# Antibody Fv variants against a microsporidian transcription elongation factor 1 homolog

Target, transcription elongation factor 1 homolog from Microsporidia: MGRKKTLRSKLRTKKKKHALESRFNCPECSNENVVHCKVDRKINRGSAFCTVCGASFGCSVNNLTQPIDVYSNWIDSLTDK

Starting Fv, with VH and VL each numbered sequentially: VH: QVQLVQSGGEVKKPGASVKVSCKASGYTFTDYGISWVRQAPGQGLEWMGWINSYSGETNYEQKFQGRVTMTTDTSTGTAYMELRSLTSDDTAVYYCARGPPILFAPGGGSSLMVWGQGTTVTVSS VL: DIQLTQSPDSLAVSLGERATINCKSSQSLFDSEDGINYLAWYQQKPGQPPKLLIYWASIRRSGVPDRFSGSGSGTDFTLTISSLQAEDVAVYYCQQSLSSSVTFGGGTKVDIK

All structures and binding effects described here come from computation and have not been measured.

## Variant 1

VH D31->E, Y54->N and F104->P together are predicted to bind much more weakly than the starting design. In that design, VH D31 forms a salt bridge with target R45, VH Y54 rests against target I43, and VH F104 in CDR-H3 spans target strand residues H36 to K38 and S47 to F49. The variant cannot be placed reliably. Losing the broad phenyl contact is a plausible cause, although the mutations are not separated.

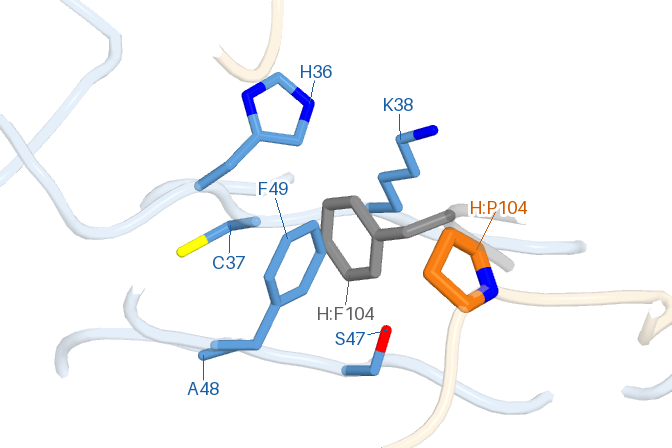
VH F104->P beside target H36 to K38 and S47 to F49, with the old side chain in gray, the new one in orange and target residues in blue. Here and below, any dashes link polar atoms that lie close in one sampled model; the text goes by what most predictions agree on, which may be fewer bonds.

## Variant 2

With VH Y32->L and M113->S, the design ranks worse, and its position on the target is uncertain. Leucine cannot reproduce the side-chain hydrogen bonding of VH Y32, a partner of target S56. Serine offers little of the nonpolar surface that VH M113 lays against target F49 and G54. Either loss could matter.

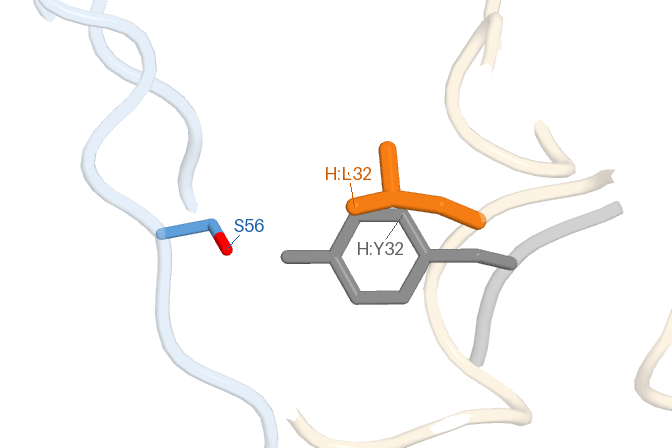
VH Y32->L near target S56, with the variant superimposed on the earlier design's pose.

## Variant 3

The modelled interface improves with VL I36->K and I59->M. VL position 36 in CDR-L1 has no persistent contact before or after, and VL M59 in CDR-L2 only grazes target V52, against which the isoleucine packed. These contacts do not explain the gain. Both mutations are carried forward.

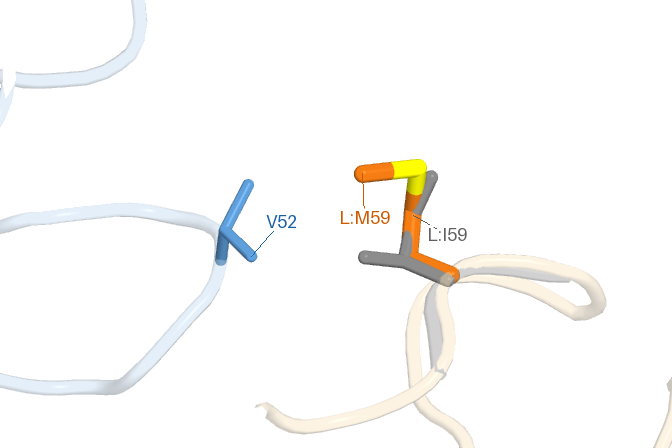
VL I59->M near target V52, with the previous binder superimposed on the new pose.

## Variant 4

VH T28->Y and G107->N are predicted to stabilize the complex relative to variant 3. In CDR-H1, VH Y28 lies against target R45, which the threonine hardly reached; an aromatic face suits arginine's flat, charged end. VH N107 brushes target K4, K5 and T6, where the glycine had no lasting contact. VL Y55 gains a hydrogen bond to the target C53 backbone, while VH P101 leaves target F49. The added packing may help, and both mutations are kept.

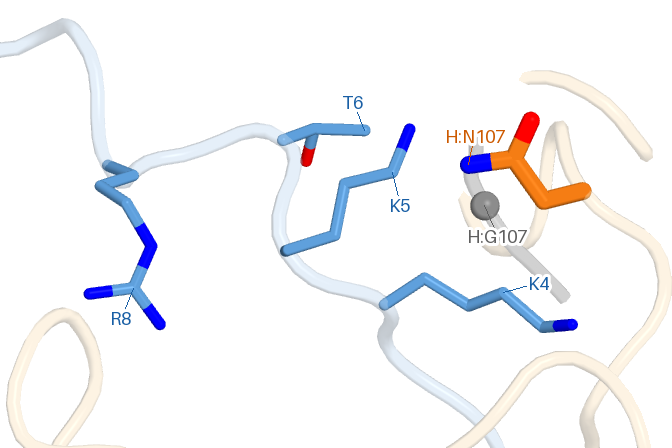
VH G107->N with target K4, K5, T6 and R8.

## Variant 5

Combining VH P101->S with VL D34->F ranks far worse than variant 4. VH P101 sits against target S47 and S56, whereas serine retains only a faint contact with S47. VL position 34 stays clear of the target. The Fv moves, bringing VL K36 near the like charge of target R23 and breaking the bond from VL Y55 to target C53. The proline may both fill space and hold CDR-H3 in shape.

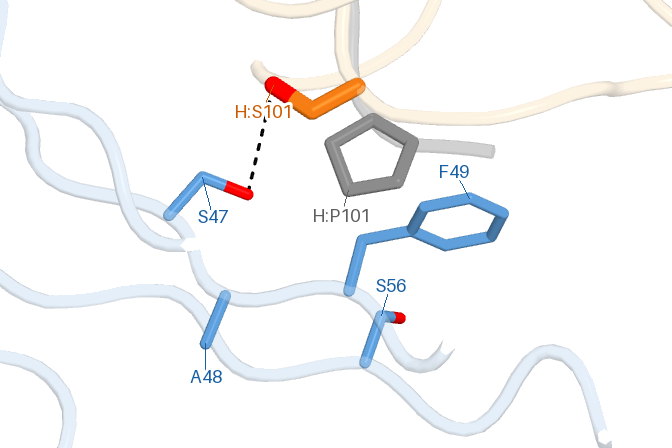
VH P101->S with target S47, A48, F49 and S56.

## Variant 6

VH D31->Y, VL Y55->H and VL S62->T are predicted to destabilize the complex severely. VH Y31 trades the salt bridge for packing against target R45 and G58. In the framework, VL H55 bonds to the target T51 backbone but gives up the tyrosine's bonds to target V52 and C53. VL T62 fits closer to target C53 than serine did and forms a main-chain hydrogen bond with target V52. The Fv is displaced, and VH Y28 loses target R45. With gains and losses so mixed, no single cause stands out.

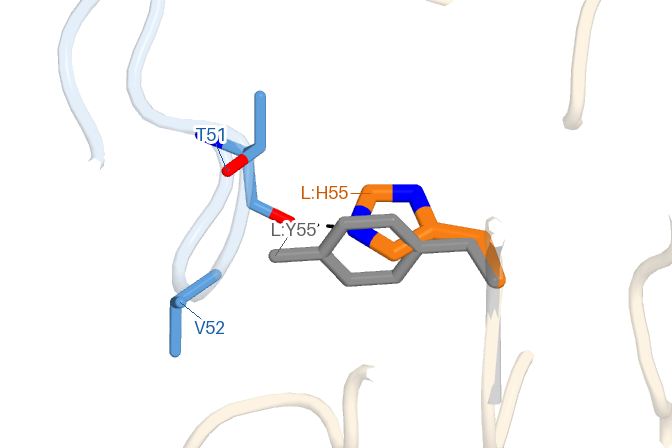
VL Y55->H near target T51 and V52, with the previous binder superimposed on the new pose.

## Variant 7

The set VH Y32->H, VL R61->L and VL S62->T is predicted to bind more tightly than variant 4. VH H32 preserves the hydrogen bond to target S56, and VL L61, like the arginine, only skims the target's V52 and C53 loop. VL T62 again packs against target C53 and pairs its backbone with target V52, a closer fit that may owe something to its extra methyl group. VH P101 regains target F49 and VL Y55 settles against target T51, although VH F104 loses target A48 and VL Y55 its bond to target C53. All three mutations are retained.

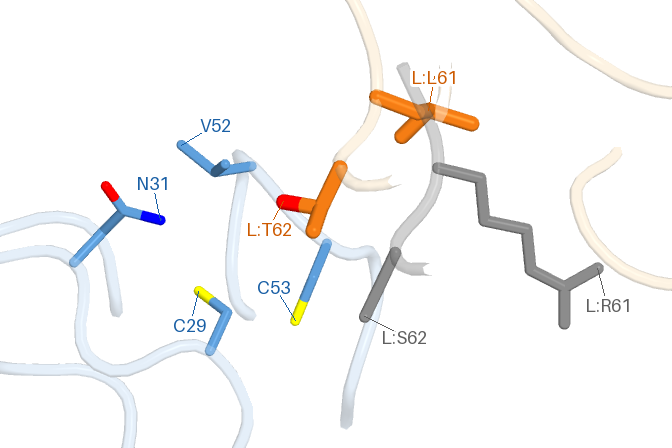
VL S62->T and R61->L with target C29, N31, V52 and C53.

## Variant 8

Against variant 7, VH D31->S with P101->V ranks far worse and yields no dependable binding geometry. Serine lacks the charge that pairs with target R45. Valine replaces the ring nestled among target S47, F49 and S56, so nonpolar character alone may be insufficient at VH position 101.

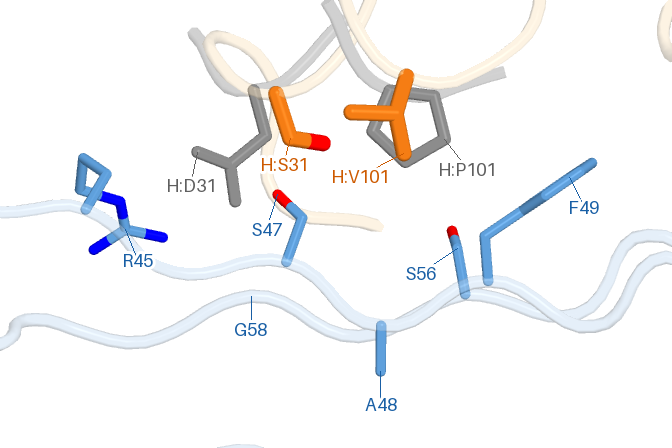
VH P101->V and D31->S near target R45, S47, F49 and S56, with the variant superimposed on the earlier design's pose.

## Variant 9

VH L103->R and F104->R are predicted to weaken binding greatly, leaving the placement unresolved. VH L103 normally contacts target K38, D40 and G46 and bonds to K38 through its backbone, while VH F104 covers the adjacent strand surface. Two positive charges probably fit poorly here, beside target K38 and in place of nonpolar packing.

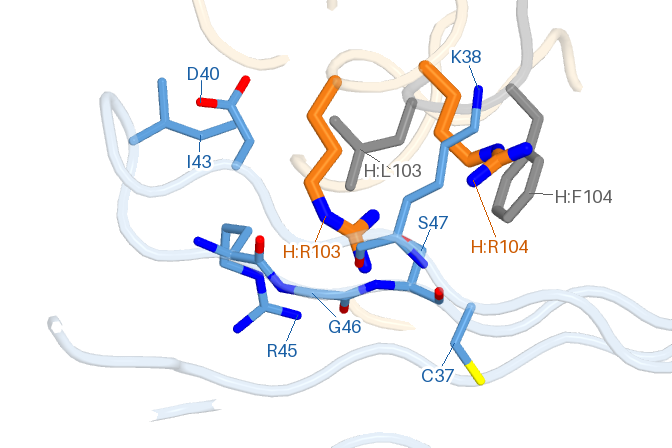
VH F104->R and L103->R near target C37, K38, D40 and S47, with the variant superimposed on the earlier design's pose.

## Variant 10

With VL S32->D, Y55->H and T62->R, predicted binding is essentially unchanged. VL position 32 remains off the interface. VL H55 matches the tyrosine's packing and backbone bond at target T51, and VL R62 keeps the main-chain bond to target V52 while reaching target C29. The Fv shifts, and VL M59 meets target T51. Histidine at VL 55 is thus tolerable in this setting, but variant 7 remains the best design so far.

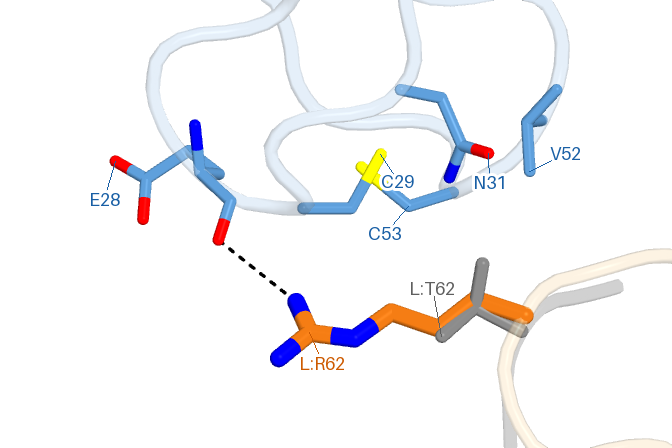
VL T62->R with target E28, C29, N31, V52 and C53.

## Variant 11

VH D31->Y paired with Y54->F ranks better than variant 7. In place of the salt bridge, VH Y31 lies along target R45, G58 and C59 and hydrogen-bonds to the C59 backbone. In CDR-H2, VH F54 keeps target I43 and adds R45. The VH T30 backbone also bonds to target R45, and VL T62 reaches target C29. These gains appear to outweigh the loss of contacts from VH Y28 to target R45 and VH M113 to target G54, and of the VH L103 bond to target K38.

Both mutations are kept. VH D31->Y also occurs in variant 6, without the C59 bond, so its value may depend on the surrounding residues.

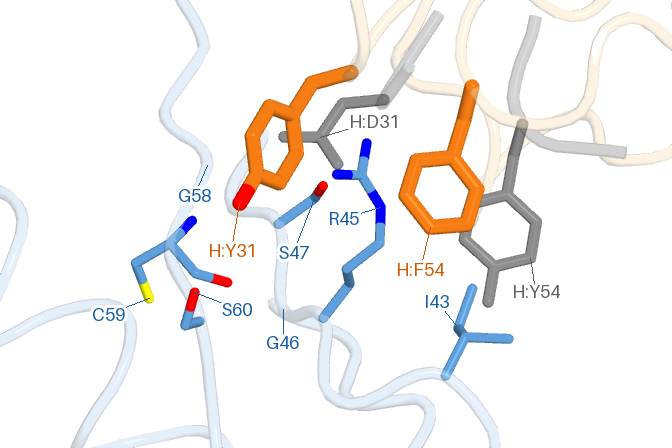
VH D31->Y and Y54->F with target I43, R45, G58 and C59.

## Variant 12

The modelled interface deteriorates sharply from variant 11 with VH L103->I, VH F104->Y and VL Y38->G, and no reliable pose emerges. The VH mutations look conservative, but a relocated branch and an added hydroxyl may not fit against the target strands around K38 and S47. VL Y38 has no stable target contact, though removing its ring could unsettle neighboring loops.

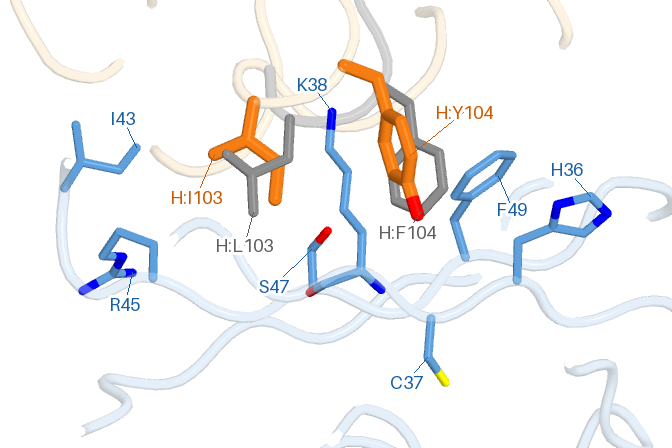
VH F104->Y and L103->I with target H36, C37, K38, S47 and F49.

## Variant 13

VH F54->G with L103->M is predicted to destabilize the complex strongly. Glycine abandons target I43 and R45. The longer VH M103 adds target V39 and R45 to the leucine's contacts and restores the backbone bond to target K38. However, the Fv repositions, and the bonds from VH T30 to target R45 and VH Y31 to target C59 disappear. New contacts, including VL W56 with target H36, apparently do not compensate.

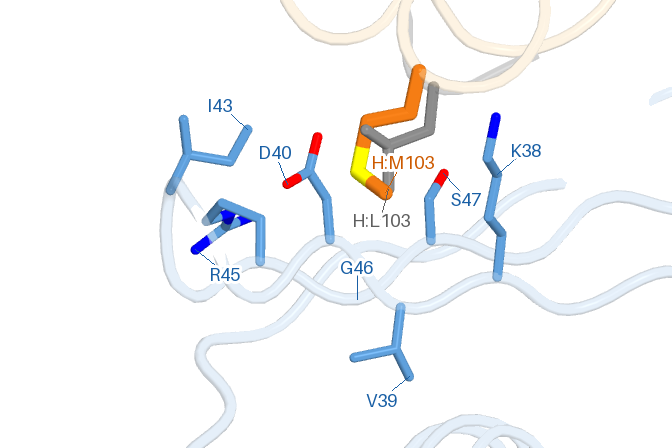
VH L103->M with target K38, V39, D40, R45, G46 and S47.

## Variant 14

VH P101->Y and F104->G rank far worse, with no trustworthy placement. Both original residues press against target S47 and F49. Tyrosine probably crowds the compact proline site, while glycine removes the ring that extends to target H36, C37 and K38.

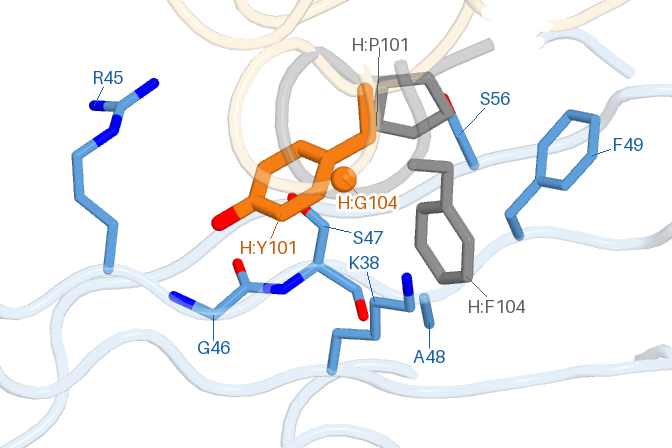
VH P101->Y and F104->G near target K38, S47, F49 and S56, with the variant superimposed on the earlier design's pose.

## Variant 15

Introducing VH F54->N and F104->R is predicted to weaken binding substantially, and the Fv again lacks a well-defined position. Polar side chains replace one ring at target I43 and R45 and another between target K38 and F49. As in variant 1, the two sites change together, so their shares of the loss are unknown.

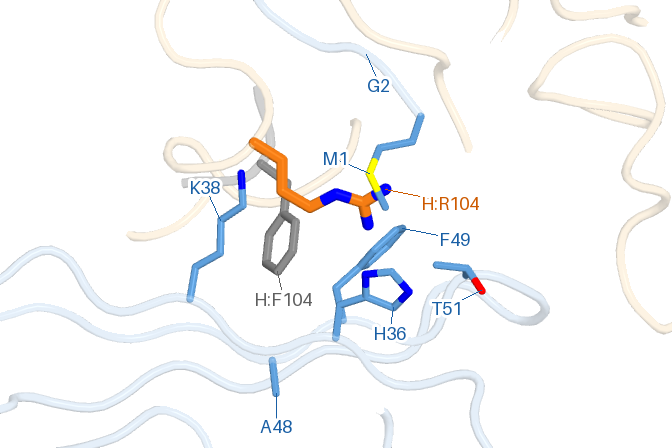
VH F104->R near target H36, K38, A48 and F49, with the variant superimposed on the earlier design's pose.

## Variant 16

With VH Y31->T, P100->M and N107->Y, the modelled interface deteriorates markedly. The short VH T31 keeps target G58 but loses R45 and C59. VH M100 contacts target F49 as the proline did, and VH position 107 engages the target in neither form. The Fv moves, separating VH P101 from target S47 and S56 and breaking the VH T30 bond to target R45. Reduced reach at VH 31 and altered CDR-H3 shape are both plausible causes.

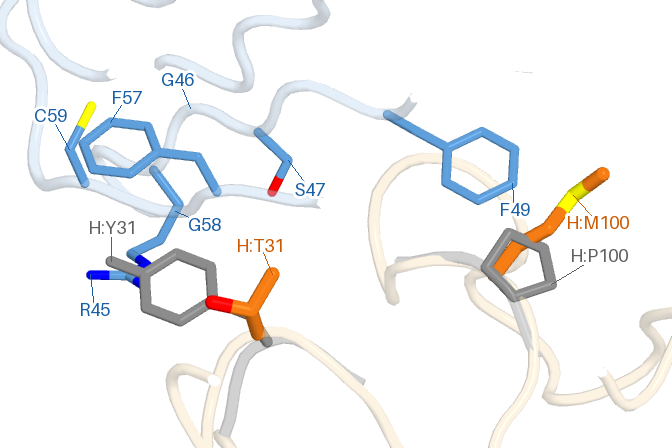
VH Y31->T and P100->M with target R45, F49, G58 and C59.

## Variant 17

VH Y31->E plus VL L61->M ranks far worse than variant 11. VH E31 forms a salt bridge with target R45 and a hydrogen bond with target S47, but loses target C59. VL M61 only grazes target T51 and V52, whereas the leucine sits firmly against V52. As the Fv shifts, VH T30 loses target R45, VH P101 target S56, and VL T62 target C29. An exposed charge pair seems a poor exchange for this packing.

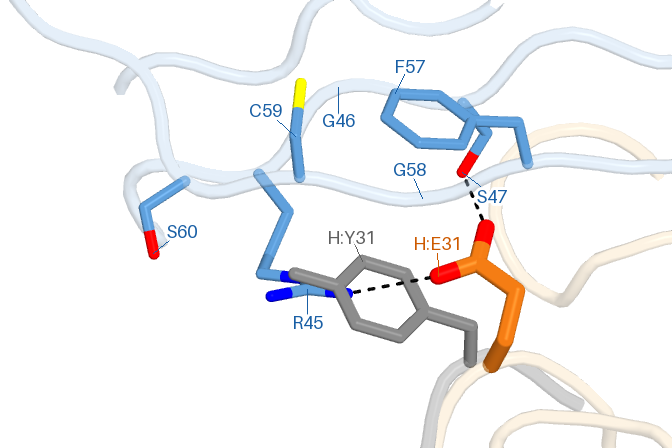
VH Y31->E with target R45, S47, G58 and C59.

## Variant 18

VH F54->E and VL Y55->V are predicted to bind far more weakly than variant 11. VH E54 gains a salt bridge with target R45 but leaves target I43. VL V55 loses the hydrogen bond to the target T51 backbone and scarcely reaches that residue. VH P101 also loses target S56, and VH M113 slides from target F49 toward C53 and G54. Again, pairing with target R45 does not appear to offset lost ring contacts.

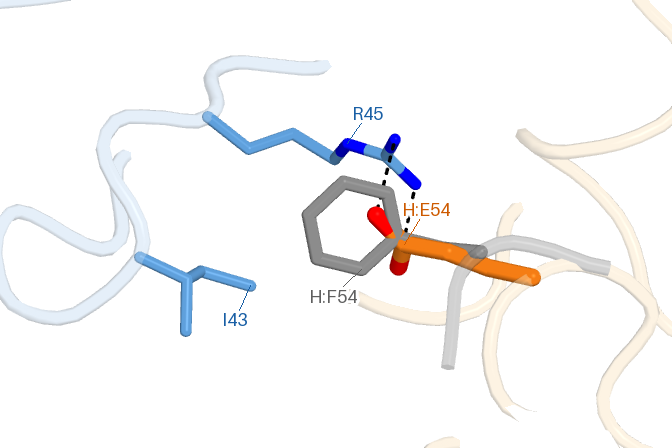
VH F54->E with target I43 and R45.

## Final design

Variant 11 is the best overall. It ranks far better than the starting design and has a confidently predicted interface. It carries VH T28->Y, D31->Y, Y32->H, Y54->F and G107->N, with VL I36->K, I59->M, R61->L and S62->T.

Final sequence: VH: QVQLVQSGGEVKKPGASVKVSCKASGYYFTYHGISWVRQAPGQGLEWMGWINSFSGETNYEQKFQGRVTMTTDTSTGTAYMELRSLTSDDTAVYYCARGPPILFAPNGGSSLMVWGQGTTVTVSS VL: DIQLTQSPDSLAVSLGERATINCKSSQSLFDSEDGKNYLAWYQQKPGQPPKLLIYWASMRLTGVPDRFSGSGSGTDFTLTISSLQAEDVAVYYCQQSLSSSVTFGGGTKVDIK

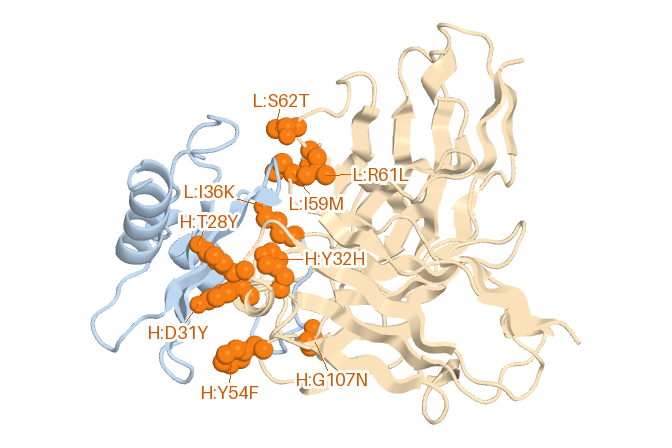
The final complex, with the target in pale blue, the binder in pale orange and side chains that differ from the start as orange spheres.

## What the target favors

Every variant combines mutations, so preferences at single positions are inferences.

On the target strands, the predictions favor the original nonpolar CDR-H3 residues. VH F104 spans target H36 to K38, S47 and F49, VH L103 lies by target K38 and D40, and VH P101 fits among target S47, F49 and S56. VH P100 and M113 complete the cover of target F49.

Around target I43 and R45, they favor aromatic rings: phenylalanine at VH 54 and tyrosine at VH 31, provided the latter can reach the target C59 backbone. Nearby, VH Y28 rests against target F57, and VH 32 suits a hydrogen-bonding ring, histidine or tyrosine, facing target S56.

At the target loop from T51 to C53, they favor close packing with backbone hydrogen bonds, supplied by VL Y55, W56, L61 and T62. This edge shows some tolerance, accepting VL H55 and R62 together without gain.

The predictions argue against replacing VH P101, L103 or F104, even conservatively, and against small or polar residues at VH 54. They also disfavor giving up the established rings at VH 31 or 54 for a salt bridge with target R45.